Scientist: The target is barstar, the barnase inhibitor, from Flavobacterium croceum: MNKDTIKQALLLNGAKCNTKQELFSYFASKLDFPDYFGNNWDAFEEIINDISYKNVVIFYNLEQCLPNDTENKTILFDILNQYNQDNKIVFYYLNSAF

The starting nanobody is: DVQLVESGGGLVQPGGSLRLSCAASGRTFNADVSGWFRQAPGKAREFVVAIIRRSGTYDAVSLEGRFTISRDNAKNTVYLQINSLRPEDTAVYYCASGSVITTPSGRILLILDYWGQGTLVTVSS

How does it sit?

Colleague: Its CDR3 pairs backbone to backbone with target Tyr93 and Asn95, and its framework does likewise with target Lys7 and Ala9. CDR2 meets target Tyr92. Numbering is sequential along each chain. All structures and outcomes here are computed, not measured.

Scientist: In the binder, arginine 107 touches target Phe77 and Tyr93, and leucine 110 touches target Tyr92 and Leu94. True or false: arginine 107 to histidine with leucine 110 to phenylalanine costs binding.

Colleague: True, predicted binding falls sharply. No reliable pose emerges, so contacts cannot tell us why.

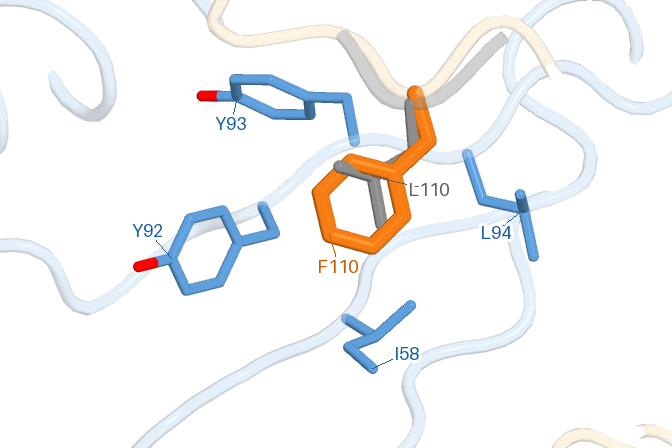
Leucine 110 to phenylalanine near target Tyr92 and Leu94, with the old side chain gray, the new orange and target residues blue. Dashes in these pictures mark polar contacts in a single prediction; the text goes by what most predictions agree on, which may be fewer bonds.

Scientist: Serine 105 grazes target Asn81 and Gln85. Characterise serine 105 to asparagine, arginine 107 to aspartate and leucine 110 to tryptophan together.

Colleague: Modelled binding is greatly impaired. The mutant has no dependable placement, and no single replacement can be blamed.

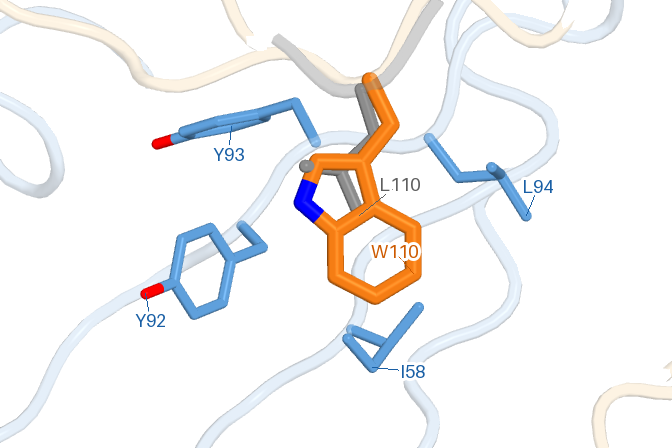
Leucine 110 to tryptophan, overlaid on the earlier pose near target Tyr92 and Leu94.

Scientist: How do isoleucine 52 to valine, arginine 54 to leucine and leucine 109 to isoleucine alter the interaction? The first two contact target Tyr92, the third Tyr93.

Colleague: The predicted interaction is much diminished, with no settled pose. Leucine cannot supply arginine's hydrogen bond to target Tyr92, which may contribute.

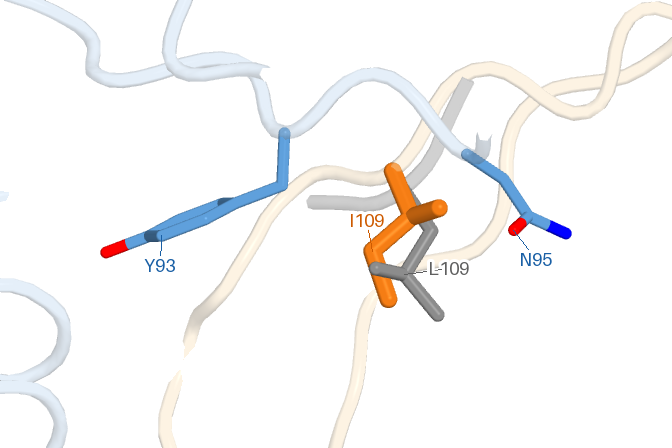
Leucine 109 to isoleucine, overlaid on the earlier pose near target Tyr93 and Asn95.

Scientist: Consider isoleucine 52 to phenylalanine with arginine 107 to leucine, both at contacts with target aromatic rings. Is binding raised, lowered or preserved?

Colleague: Lowered steeply, by prediction. The arrangement is too uncertain to explain the loss.

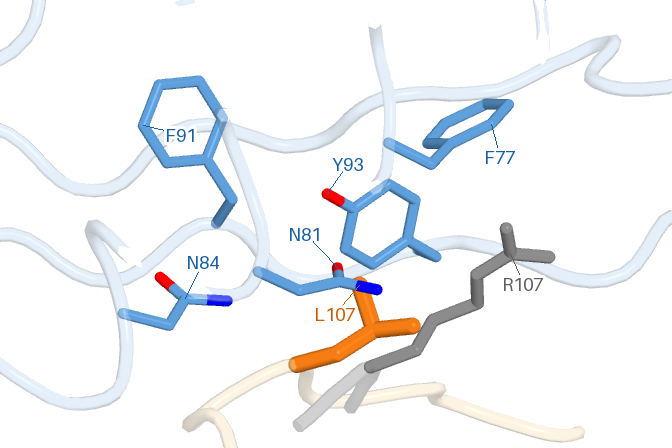
Arginine 107 to leucine, overlaid on the earlier pose near target Phe77 and Tyr93.

Scientist: Isoleucine 111 only brushes target Asn95. Does affinity improve with arginine 107 to aspartate, leucine 110 to tryptophan and isoleucine 111 to tyrosine?

Colleague: No, predicted affinity drops. Asp107 hydrogen-bonds to target Asn81, Trp110 reaches target Ile58, and Tyr111 rests on target Asn95. These gains may not repay losing the contact with target Phe77 and binder Asp59's hydrogen bond to target Tyr92.

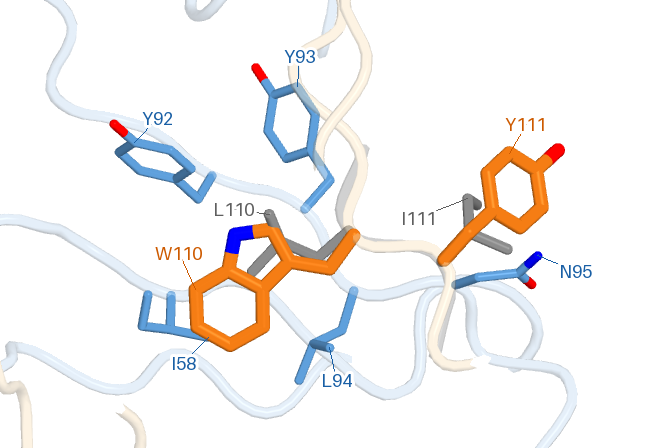
Leucine 110 to tryptophan and isoleucine 111 to tyrosine near target Ile58 and Asn95.

Scientist: Glycine 106 skims target Asn81, Asn84 and Gln85. What is expected of glycine 106 to leucine with leucine 110 to threonine?

Colleague: Likely far weaker binding than the parent sequence, without a trustworthy pose. Small, polar threonine may cover target Tyr92 and Leu94 poorly.

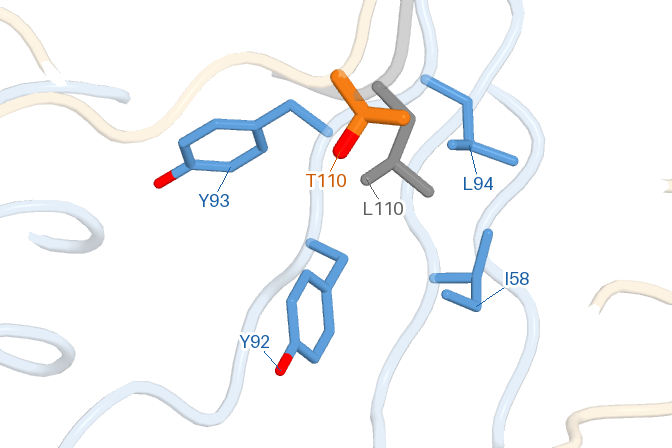
Leucine 110 to threonine near target Tyr92 and Leu94.

Scientist: Aspartate 59 forms a salt bridge with target Lys7. True or false: isoleucine 52 to lysine, aspartate 59 to glutamate and arginine 107 to tyrosine cost binding.

Colleague: True, the computed loss is large, and no clear pose remains. Lysine may bring unwelcome charge to a packing site, or glutamate may be too long.

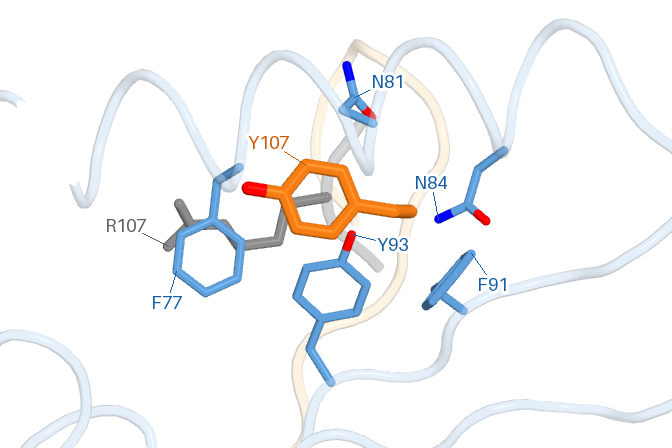
Arginine 107 to tyrosine near target Phe77, Asn81 and Tyr93.

Scientist: Isoleucine 101 has no lasting target contact. Characterise isoleucine 101 to leucine with arginine 107 to tyrosine.

Colleague: Predicted binding improves, and this becomes the parent sequence. Tyr107 lies against target Phe77, Asn81 and Tyr93, while binder Pro104 gains a backbone hydrogen bond to target Gln85. Leu101 still has no steady contact, so the ring plausibly helps by suiting this aromatic patch, though it is not tested alone. The previous mutant's loss therefore probably involves position 52 or 59.

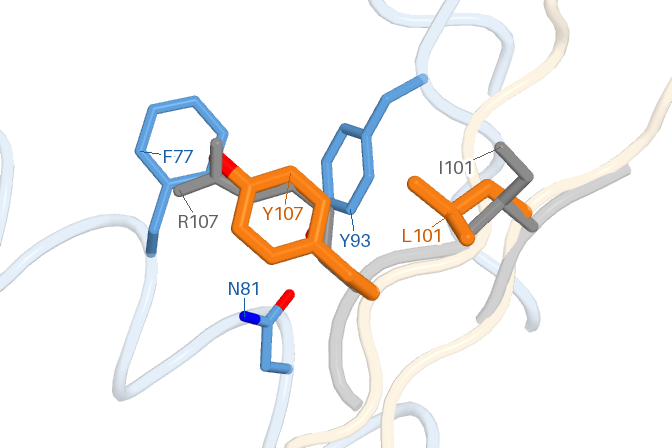
Arginine 107 to tyrosine and isoleucine 101 to leucine, with target Phe77, Asn81 and Tyr93.

Scientist: How do threonine 57 to isoleucine, glycine 106 to serine and isoleucine 108 to tyrosine alter the interaction? Thr57 lacks a steady partner, Gly106's backbone now bonds to target Asn84, and Ile108 touches target Asn84 and Tyr92.

Colleague: The modelled interaction is enhanced, and all three carry forward. Tyr108 adds target Val90, Ile57 stays unengaged, and Ser106 grazes target Asn81. Broader packing may outweigh the lost hydrogen bonds to target Asn84 and Gln85.

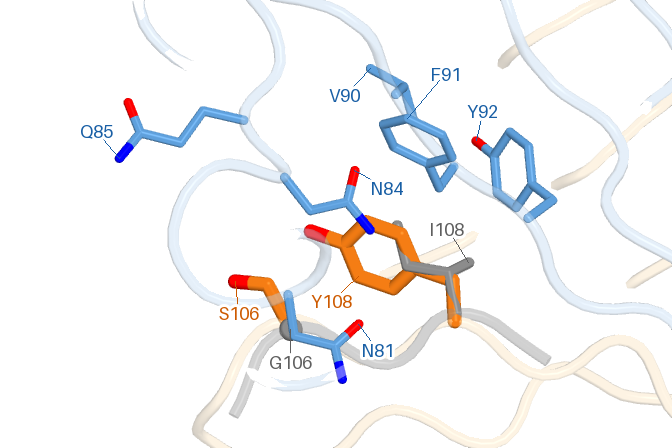
Isoleucine 108 to tyrosine and glycine 106 to serine near target Asn81, Val90 and Tyr92.

Scientist: At those same positions, consider isoleucine 57 to aspartate, serine 106 to glycine and tyrosine 108 to proline. Does binding rise, fall or hold?

Colleague: It is predicted to rise, giving a new parent sequence. Asp57 forms a salt bridge with target Lys3, and Gly106 skims target Asn81. Pro108 sits against target Tyr92 and Tyr93, keeping the backbone bond to the latter, though binder Arg54 leaves Tyr92. Charge pairing and a stiffer loop could both help.

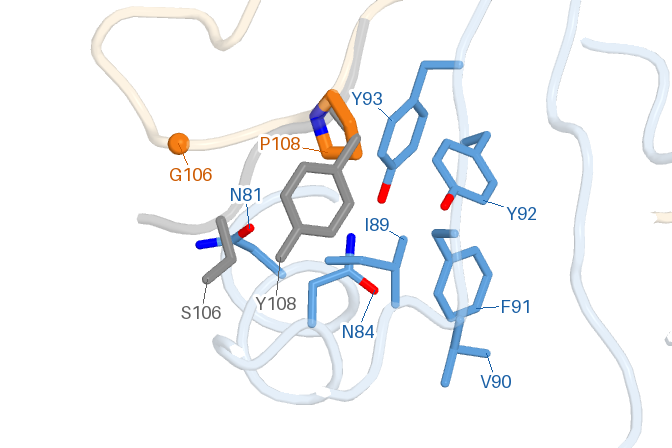
Tyrosine 108 to proline and serine 106 to glycine near target Asn81, Tyr92 and Tyr93.

Scientist: Does tyrosine 107 to serine with leucine 110 to proline improve affinity? Tyr107 covers the aromatic patch, and Leu110's backbone bonds to target Tyr93.

Colleague: No, computed affinity plunges, leaving no convincing pose. Serine lacks the ring, and proline lacks the amide hydrogen used in strand pairing, so either could hurt.

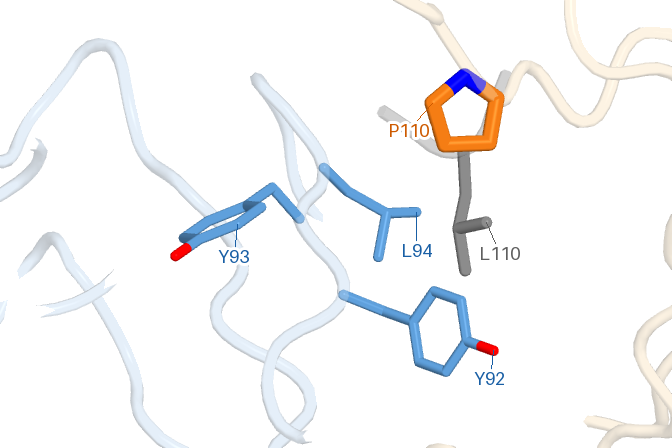
Leucine 110 to proline, overlaid on the earlier pose near target Tyr92, Tyr93 and Leu94.

Scientist: Report the expected outcome of aspartate 57 to threonine, tyrosine 107 to glutamine and proline 108 to arginine. Their target partners include Lys3, Phe77 and Tyr92, respectively.

Colleague: Likely severely impaired relative to the parent sequence. Arg108 keeps the backbone bond, but Thr57 loses the salt bridge and Gln107 misses target Phe77. New hydrogen bonds elsewhere apparently cannot compensate.

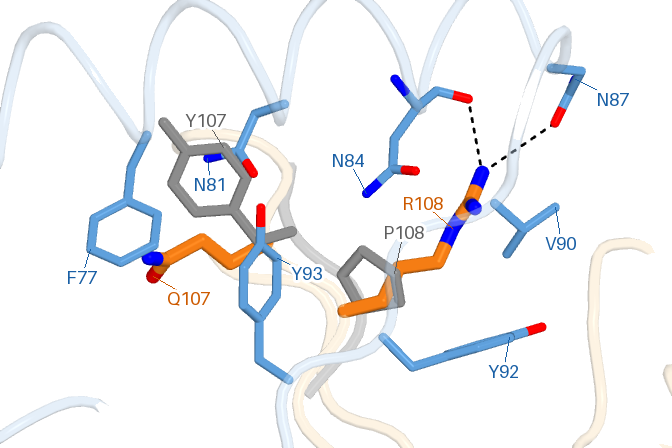
Proline 108 to arginine and tyrosine 107 to glutamine near target Phe77, Tyr92 and Tyr93.

Scientist: Leucine 109 lies along target Tyr93, Leu94 and Asn95. True or false: tyrosine 107 to asparagine, proline 108 to arginine and leucine 109 to glutamine cost binding.

Colleague: True, much predicted binding is lost. Arg108 touches target Val90 and Tyr92, but Asn107 retains only target Tyr93, which Gln109 scarcely reaches. The polar replacements probably leave too little hydrophobic packing.

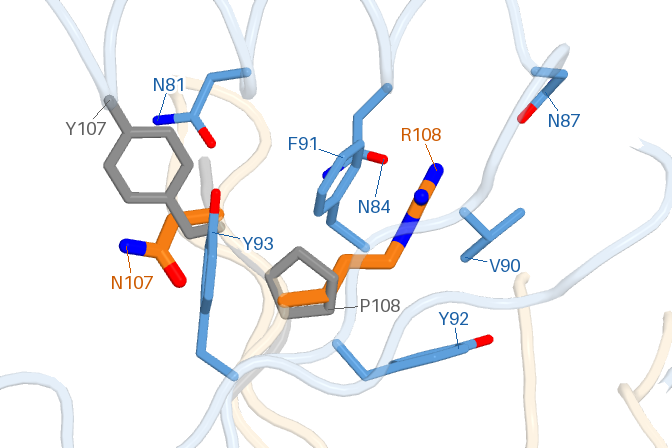
Proline 108 to arginine and tyrosine 107 to asparagine near target Val90, Tyr92 and Tyr93.

Scientist: Tyrosine 58 touches target Met1 and makes a backbone hydrogen bond to target Lys3. Characterise tyrosine 58 to glycine, tyrosine 107 to glycine and proline 108 to glutamine.

Colleague: Modelled binding is heavily impaired, and the pose is unresolved. Removing two rings and a proline may both strip packing and loosen the loops.

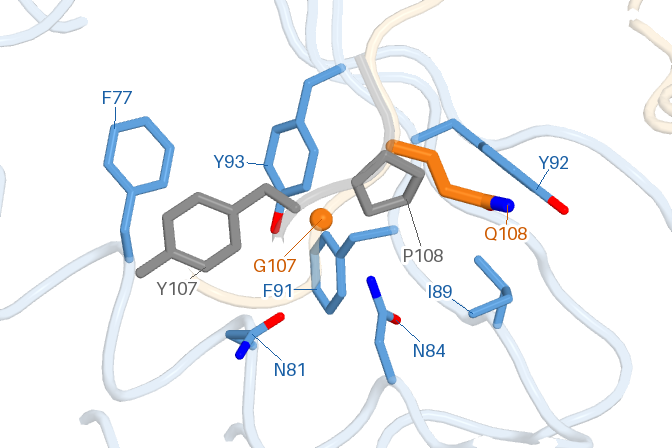
Proline 108 to glutamine and tyrosine 107 to glycine, overlaid on the earlier pose near target Phe77 and Tyr93.

Scientist: How do tyrosine 58 to glutamine, aspartate 59 to tyrosine and glycine 106 to glutamine alter the interaction? Asp59 still holds target Lys7 and Tyr92.

Colleague: The computed interaction is greatly diminished, and the binder shifts. Gln58 meets target Ile6 and Lys7, Tyr59 leans on target Lys7 and Val56, and Gln106 has no steady partner. Losing aspartate's salt bridge and hydrogen bond is a plausible cause.

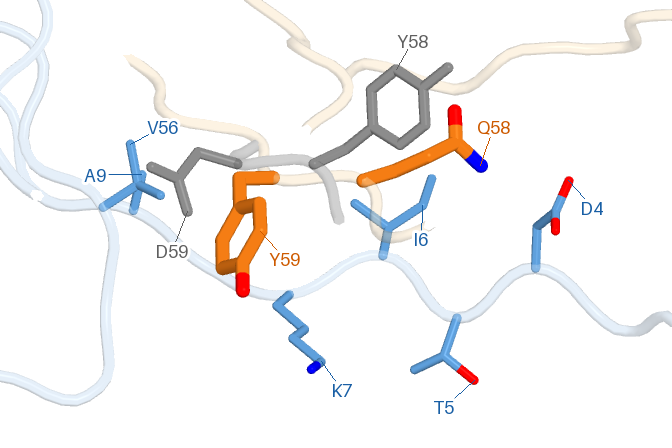
Aspartate 59 to tyrosine and tyrosine 58 to glutamine near target Ile6, Lys7 and Val56, with the old binder overlaid on the new pose.

Scientist: Arginine 53 brushes target Tyr92. Consider arginine 53 to glutamine, aspartate 57 to isoleucine and tyrosine 107 to phenylalanine. Is binding raised, lowered or preserved?

Colleague: Greatly lowered, by prediction. Phe107 keeps tyrosine's partners, Gln53 disengages, and Ile57 trades the salt bridge for contacts with target Ile6 and the Lys7 backbone. The missing charge is a reasonable suspect, though it is not isolated.

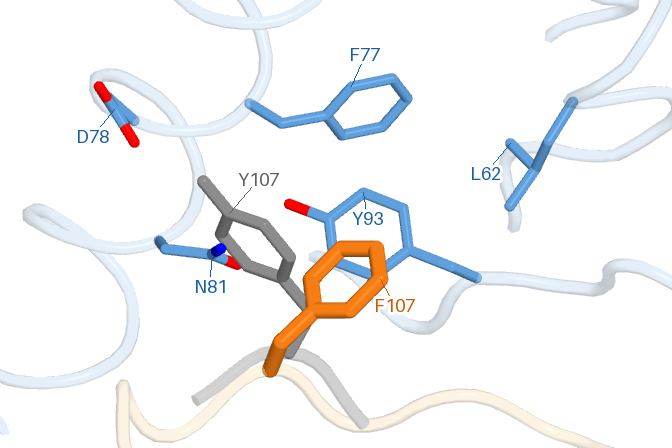
Tyrosine 107 to phenylalanine near target Phe77, Asn81 and Tyr93.

Scientist: Which design comes out best?

Colleague: The one carrying threonine 57 to aspartate, isoleucine 101 to leucine, arginine 107 to tyrosine and isoleucine 108 to proline. Its interface is confidently modelled, and its predicted binding far exceeds the starting design's: DVQLVESGGGLVQPGGSLRLSCAASGRTFNADVSGWFRQAPGKAREFVVAIIRRSGDYDAVSLEGRFTISRDNAKNTVYLQINSLRPEDTAVYYCASGSVLTTPSGYPLLILDYWGQGTLVTVSS

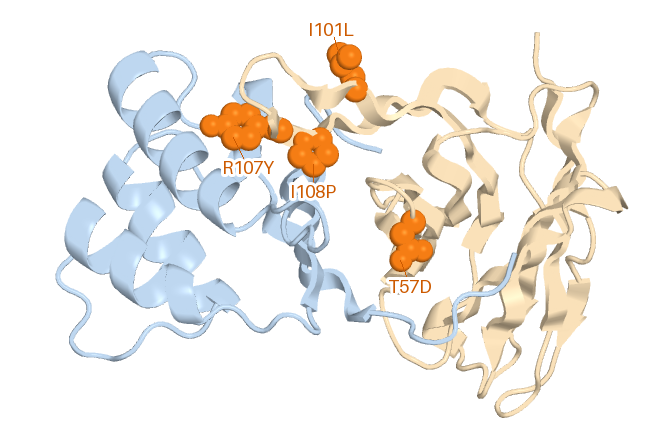
The final complex, with the target pale blue, the binder pale orange and side chains that differ from the start as orange spheres.

Scientist: So what does this target want from a binder?

Colleague: The predictions favor a CDR3 paired with the target strand around Tyr93. They favor tyrosine at binder position 107 against target Phe77, Asn81 and Tyr93, followed by nonpolar Pro108, Leu109 and Leu110. In CDR2, they favor aspartates at 57 and 59 facing target Lys3 and Lys7, and Ile52 against target Tyr92. The unchanged framework adds backbone pairing through Ala60 and Ser62, and aromatic packing on target Phe98.

Because replacements always come in groups, individual preferences remain inferences. Still, the predictions argue against removing those aspartates, putting small or nonaromatic polar residues at 107, or replacing Ile52, Leu109 or Leu110.